# Designing a minibinder against an ArsR family regulator

The target is an ArsR family transcriptional regulator from Chloracidobacterium.

Target sequence: MASPCSNQHQPTEREVLAAPLAWRVADIFKALGDPTRVKIIALLDAGEMCVGEMCLTLGMSQPAISSQLRLLRTLGIVSVRREGKHAYYRLADEHVRHLFHQGLAHARHDIIHDDA

Starting binder: SLERRVFRRFLDNLPAFTRALERENEEIQRRVRAAGGTDEEYDLALLDVDPEEQRAIAEVNGFDPEENRVMMRVLARIPAASGGGAAAAAAAQ

The predicted pose of the binder on its target:
Amino acid sequence: MASPCSNQHQPTEREVLAAPLAWRVADIFKALGDPTRVKIIALLDAGEMCVGEMCLTLGMSQPAISSQLRLLRTLGIVSVRREGKHAYYRLADEHVRHLFHQGLAHARHDIIHDDA
Amino acid sequence: SLERRVFRRFLDNLPAFTRALERENEEIQRRVRAAGGTDEEYDLALLDVDPEEQRAIAEVNGFDPEENRVMMRVLARIPAASGGGAAAAAAAQ
């Protein structure tokens, strides 16, 4: 026997995702797997924001928000621009925006269904 | 590569690294406020922090000095590096 389990299963002819790409996709999900970062992404989906606005909206300190933004910048999820004396953050990758929207839509389906 | 392994370890330790980074950011905010600065000035100051100066915080994650140096280089890479053309476009303005 070439494989103990193979008499009932055969290897698929479908393309297997290359390991480097699989790792990069996993990193994106790891970055999104935190409620605080999800809340920040949701705010930035509606438009650019400065850190102060995010702090007021989320009830978090400036250093706490700033640390999350540093992580999101490092992971390629947000970008920042300087305008005058302000720093404005935005979503840097439209693909992350779409992924967030799919996750949100799925979560809303479960919540709305239970409430109805 | 060493960069990929260090970055992976960083992702595996996000809570500890985030707490360490938050503590550094608190100290920076305190210095800005003591100098009479606003929170907006603090936000901008964080963009100018030398990544080399942040390596002490990353060491809380258990990196040795070489790994910390690699981590700080990875963290200093702004994802807008794929928009290196954005920097050139800004210069063209």

All structures and binding effects here are computed predictions, not experimental findings.

1. F17L leaves predicted affinity about level with the reference, the best design so far, which for now is the starting binder. Phe17, in the binder's first helix, rests on target Leu71. The leucine only grazes target Thr74 and Leu75, and the binder sits differently, so the tie says little about the ring's value. Phe17 stays.

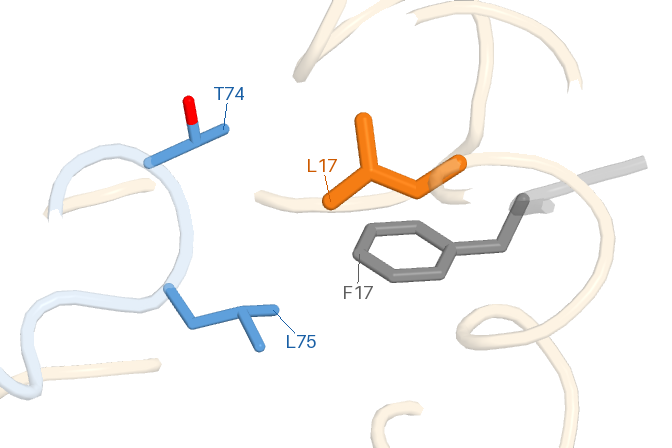
F17L near target Thr74 and Leu75, with the old side chain gray, the new one orange and target residues blue. These views use one predicted model apiece and draw its polar contacts as dashes; the text counts only contacts that most of the models share.

2. In the Q29N variant, predicted recognition of the target is poorer. Binder Gln29, further along helix 1, lies against target Pro63. Asparagine keeps the amide but is one carbon shorter and may not reach, although the variant cannot be placed reliably enough to check. The swap is dropped.

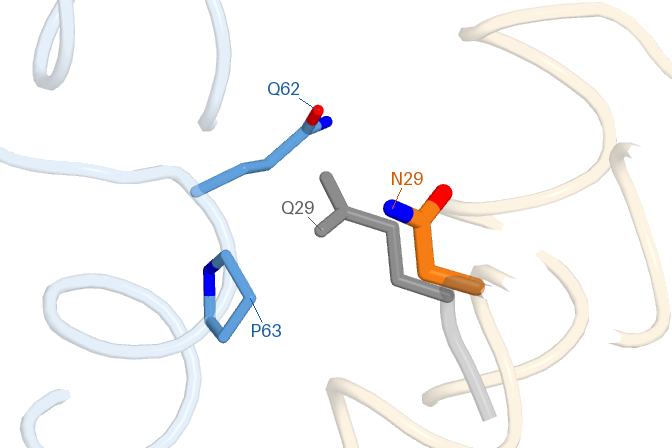
Q29N with target Gln62 and Pro63.

3. L47F loosens the modelled hold on the target. Leu47, in the binder's second helix, fits against Val80 and Arg82 on a target strand. A rigid ring may be too bulky there, but with the variant's placement uncertain, that is only an inference. Leucine stays.

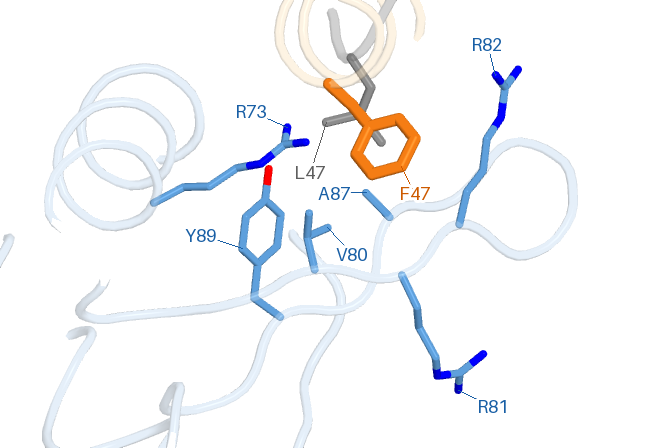
L47F beside target Val80, Arg82 and their neighbours.

4. With L75S, the predicted complex is about as tight as the reference. Binder Leu75, in helix 4, touches target Thr74, whereas serine finds no lasting partner. Elsewhere, binder Glu24 and Asn25 gain polar contacts with target Arg70 while helix 1 loses some packing, and these changes may roughly cancel. The swap is not kept.

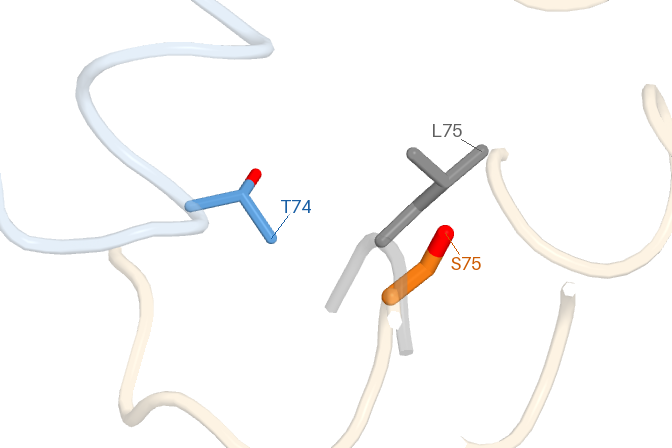
L75S near target Thr74.

5. For L21M/Y42F, the computed verdict is improved binding. In binder helix 1, Met21 covers target Ser67 and Arg70, as leucine did. In helix 2, Phe42, lacking the tyrosine hydroxyl, keeps target Gln62 and adds Pro63, a good nonpolar partner for a ring. Binder Asn25 gains a hydrogen bond to that proline's backbone, while binder Phe17 and Thr18 leave target Leu71. This variant cannot divide the credit between the swaps, and both enter the new reference.

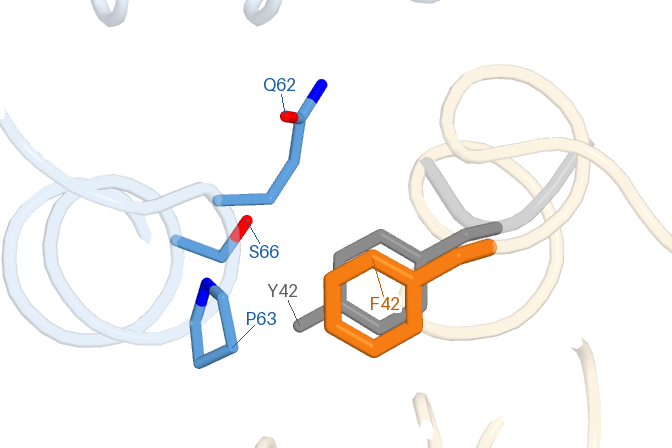
Y42F with target Gln62, Pro63 and Ser66.

6. Compared with the reference, F7Y shows essentially no change in predicted affinity. Either ring at this helix 1 position lies against target Leu75, and the added hydroxyl finds no new partner. The binder keeps Phe7.

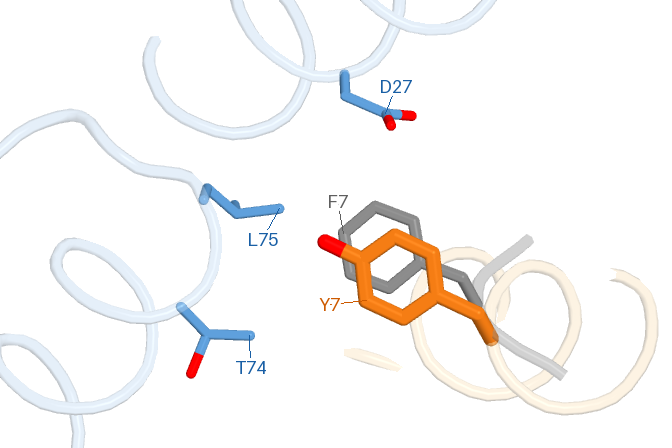
F7Y with target Asp27, Thr74 and Leu75.

7. Predicted affinity for A88Y comes out flat. Neither side chain, late in binder helix 4, engages the target consistently, so the extra bulk seems to buy nothing. Binder Ile78 loses target Arg73 without evident cost. Alanine stays.

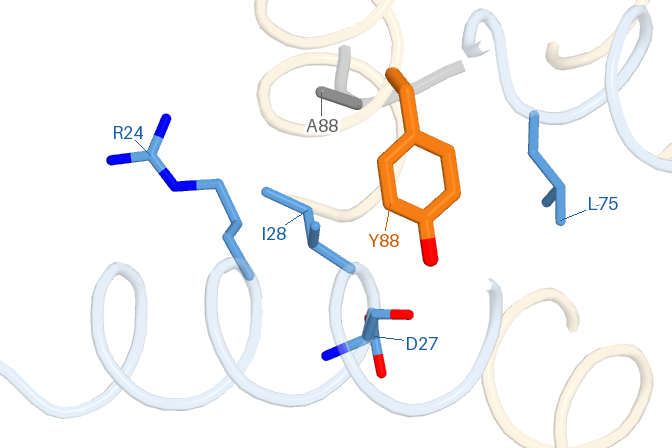
A88Y with target Arg24, Asp27, Ile28 and Leu75.

8. The T18F variant is predicted to recognize the target less well. Thr18, in binder helix 1, only brushes target Ser67, Gln68 and Leu71, while phenylalanine presses against them and reaches Arg37. However, binder Ile78 comes away from target Arg73 and Thr74, suggesting that the ring gains local contact at the expense of the fit elsewhere. It is not kept.

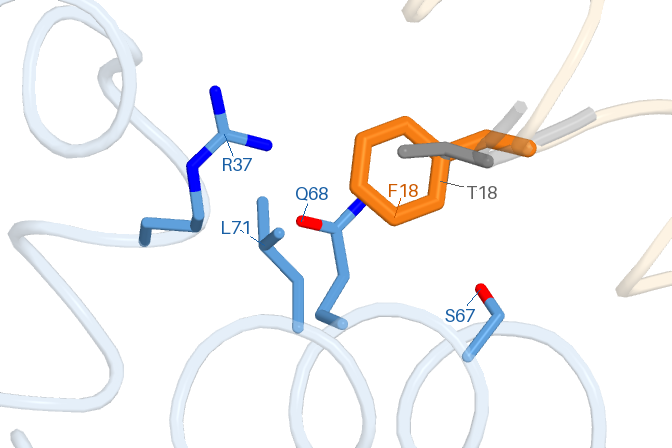
T18F with target Arg37, Ser67, Gln68 and Leu71.

9. L14E/D43N gives a looser modelled grip than the reference. In binder helix 1, Glu14 retains leucine's contact with target Leu71 and adds a salt bridge to Arg37. In helix 2, Asn43 keeps aspartate's contact with target Val51 and hydrogen bond to Gln62, and adds a bond to Ser66. Against these and other gains, binder Asp12 loses its salt bridge to target Lys30, and binder Asn25 and Phe42 lose their hydrogen bond and packing, respectively, at target Pro63. Those losses may dominate, though neither swap can be blamed alone. Both are dropped.

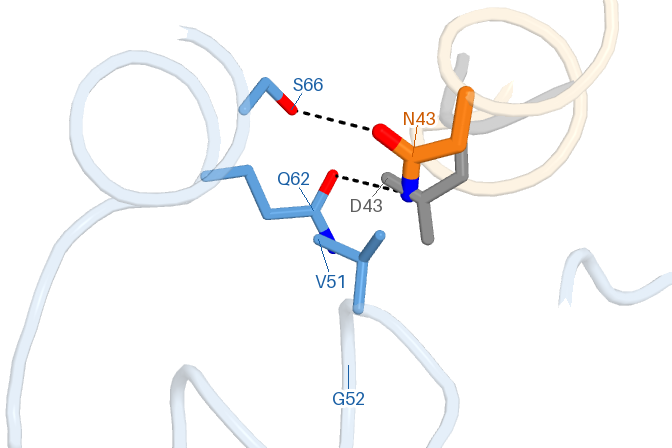
D43N with target Val51, Gly52, Gln62 and Ser66.

10. The complex bearing L14I/Q29Y is predicted to be looser. Binder Leu14 and Gln29 rest on target Leu71 and Pro63, respectively, and the variant has no dependable placement to compare. Isoleucine's branching near the helix backbone or tyrosine's bulk could be responsible. Neither is kept.

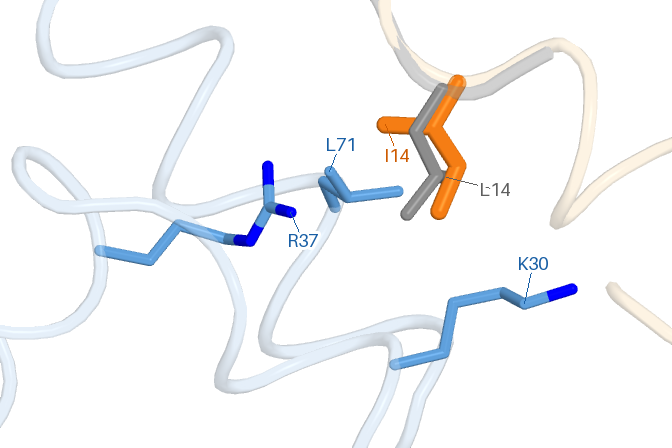
L14I with target Lys30, Arg37 and Leu71.

11. Introducing F42L is expected to impair binding. Binder Phe42 spans target Gln62 and Pro63, but leucine reaches only Gln62. Binder Glu22 also slips off target Pro63, and binder Arg4 comes close to the like charge of target Arg24. Despite some new contacts around target Arg70 and Leu71, the broad ring seems the better fit, and it stays.

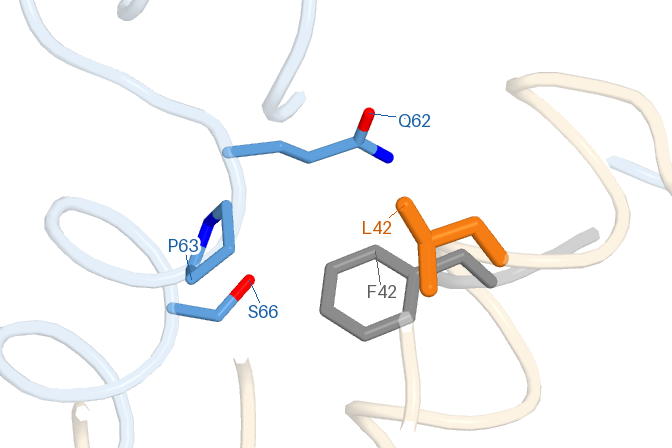
F42L with target Gln62, Pro63 and Ser66.

12. Relative to the reference, E24D gains predicted affinity. The swap shortens an acidic side chain in binder helix 1. Neither version holds a consistent target contact in this comparison, so the contacts do not explain the gain. Asp24 joins the reference.

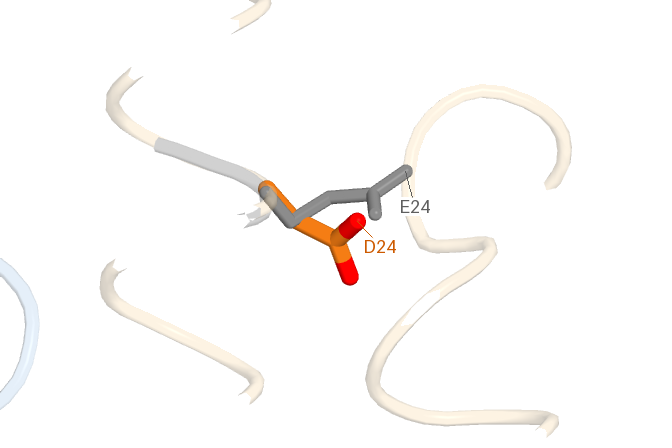
E24D, with no target residue close enough to be drawn.

13. With M21L, predicted affinity falls sharply. Binder Met21 lies across target Ser67 and Arg70, while leucine keeps Ser67 but trades Arg70 for Leu71, which binder Thr18 also touches again. The flexible, unbranched methionine probably follows the arginine's aliphatic stem better. This reversal isolates one of the swaps in variant 5 and supports Met21, which stays.

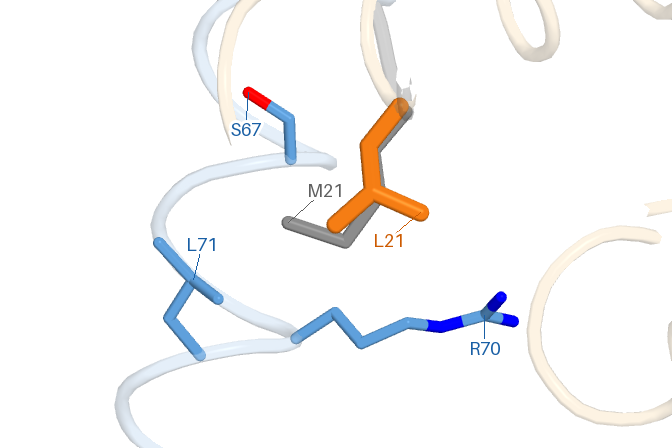
M21L with target Ser67, Arg70 and Leu71.

14. In the L47D/I78D variant, modelled recognition is far poorer, and no trustworthy binding arrangement emerges. Binder Leu47 had covered target Val80 and Arg82, and Ile78, in helix 4, had leaned on target Arg73. Acids might seem natural partners for arginines, but these were packing contacts, which short charged groups probably replace badly. The swaps' effects cannot be separated, and both are dropped.

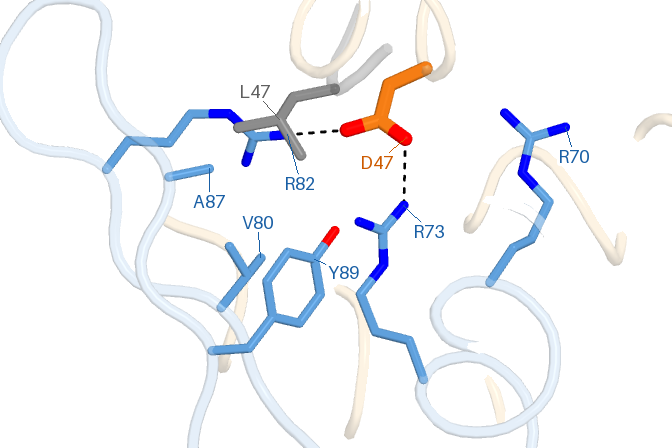
L47D among target Arg70, Arg73, Val80, Arg82 and their neighbours.

15. V49D leaves the predicted hold much looser. Val49, in the binder loop after helix 2, only skims target Arg70, and the variant cannot be positioned with confidence. So slight a contact hardly explains the loss, and valine may instead support the binder's own shape. It stays.

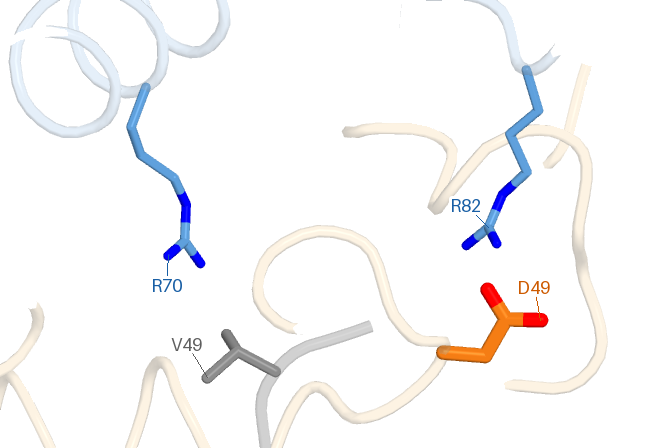
V49D with target Arg70 and Arg82.

16. With A81I, the computed complex is looser than the reference. Ala81, in binder helix 4, just reaches target Ser79, while isoleucine makes no stable contact. The binder shifts, and its Leu11 leaves target Leu75, so the larger side chain may disturb the seating. Alanine stays.

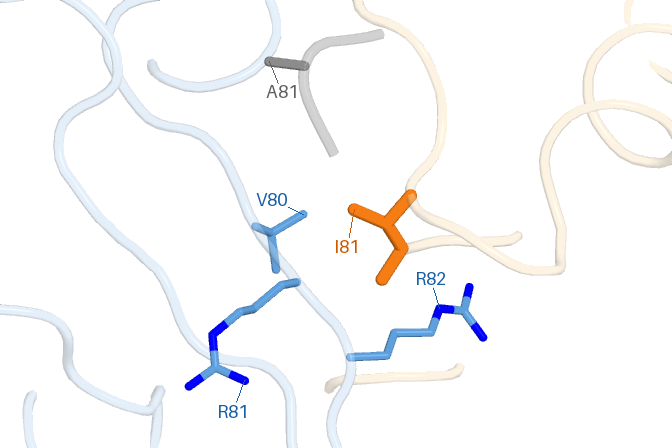
A81I with target Val80, Arg81 and Arg82.

17. For S82D, the prediction is a large impairment of binding. Ser82, in binder helix 4, sits against target Arg81, but aspartate forms no salt bridge there and merely grazes target Val80. New contacts from binder Pro79 and Ala81 do not compensate. A small neutral group seems to suit this spot better, and serine is retained.

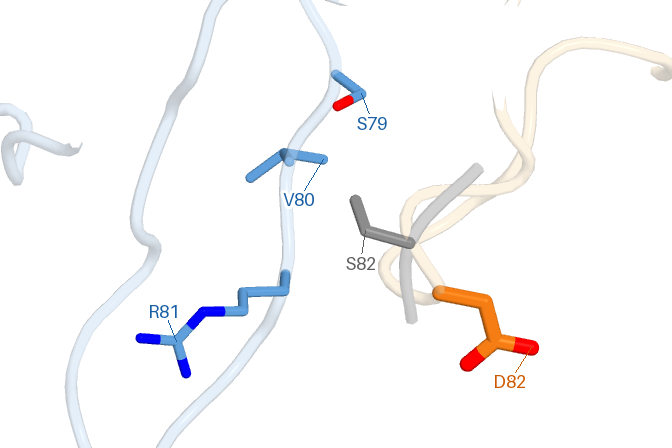
S82D with target Ser79, Val80 and Arg81.

18. Against the reference, P79R shows a gain in predicted affinity. Pro79, in binder helix 4, has only marginal contact with target Arg73. Arginine lies along target Thr74 and Gly76 and hydrogen bonds to the Thr74 backbone, plausibly suiting the exposed carbonyls where that target helix ends. Removing proline may also steady the binder's helix. Binder Arg4, Phe7 and Phe17 gain packing while Leu11, Phe42 and Asp43 lose some, so the benefit may not be purely local. Arg79 joins the reference.

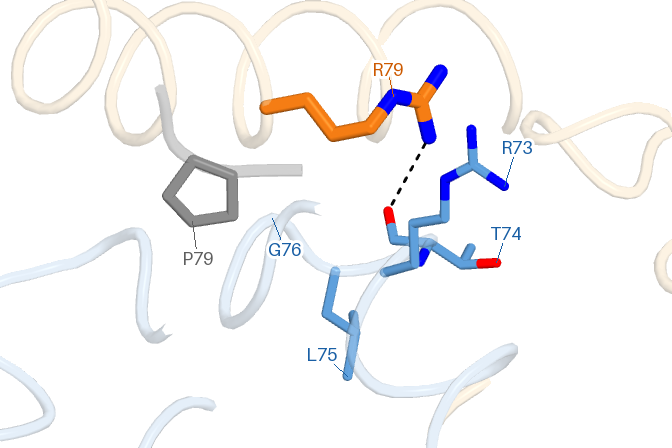
P79R with target Arg73, Thr74, Leu75 and Gly76.

19. For E53K, predicted affinity drops steeply. Glu53, in a binder loop, forms a salt bridge with target Arg70, whereas lysine finds no partner and is probably repelled. The hydrogen bonds from binder Arg79 to target Thr74 and from binder Ser82 to target Asp93 also disappear. Glutamate stays.

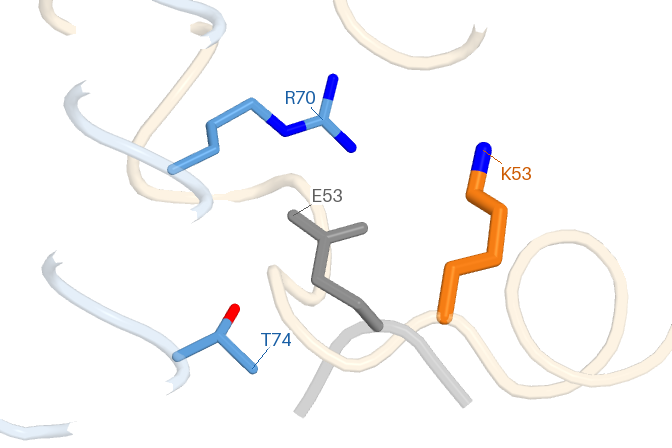
E53K with target Arg70 and Thr74.

The best design carries L21M/E24D/Y42F/P79R and is predicted to bind far better than the starting binder. In its confidently modelled interface, Asp24 does form a salt bridge with target Arg70, a possible reason for that swap's benefit.

Final binder: SLERRVFRRFLDNLPAFTRAMERDNEEIQRRVRAAGGTDEEFDLALLDVDPEEQRAIAEVNGFDPEENRVMMRVLARIRAASGGGAAAAAAAQ

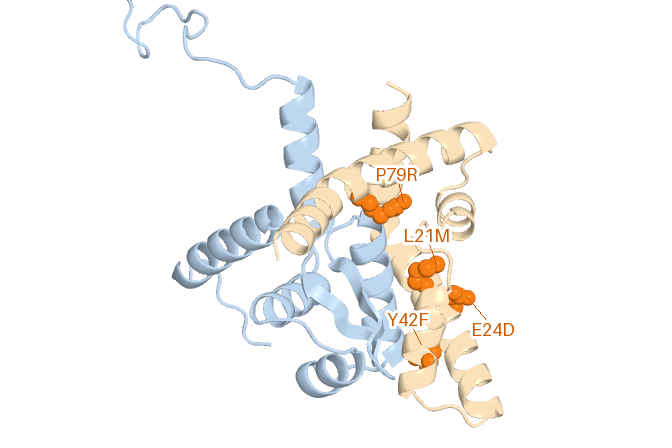
The final complex, with the target pale blue, the binder pale orange and side chains that differ from the start as orange spheres.

For this target, the predictions favor a binder that surrounds target Arg70 with complementary groups: flexible Met21 for packing, acidic Asp24 and Glu53 for its charge, and Asn25 for a hydrogen bond. Around target Gln62 and Pro63, they favor a ring at binder position 42 and the longer amide of Gln29. Binder Leu47 suits the target strand at Val80 and Arg82, while Arg79 and the small, neutral Ser82 suit the region around target Thr74 and Gly76.

The modelled interface also rests on binder Phe7, Phe10, Leu11 and Leu14 along target Asp27, Ala31, Leu71 and Leu75, and on salt bridges from binder Asp12 and Asp48 to target Lys30 and Arg82, though none is shown to be essential. The predictions argue against extra bulk at binder positions 18, 47 and 81, leucine at 21 or 42, a positive charge at 53, and aspartate at 49 or 82. A nearby target arginine is not reason enough to add an acid, and a new contact is worth little if it unseats the rest of the binder.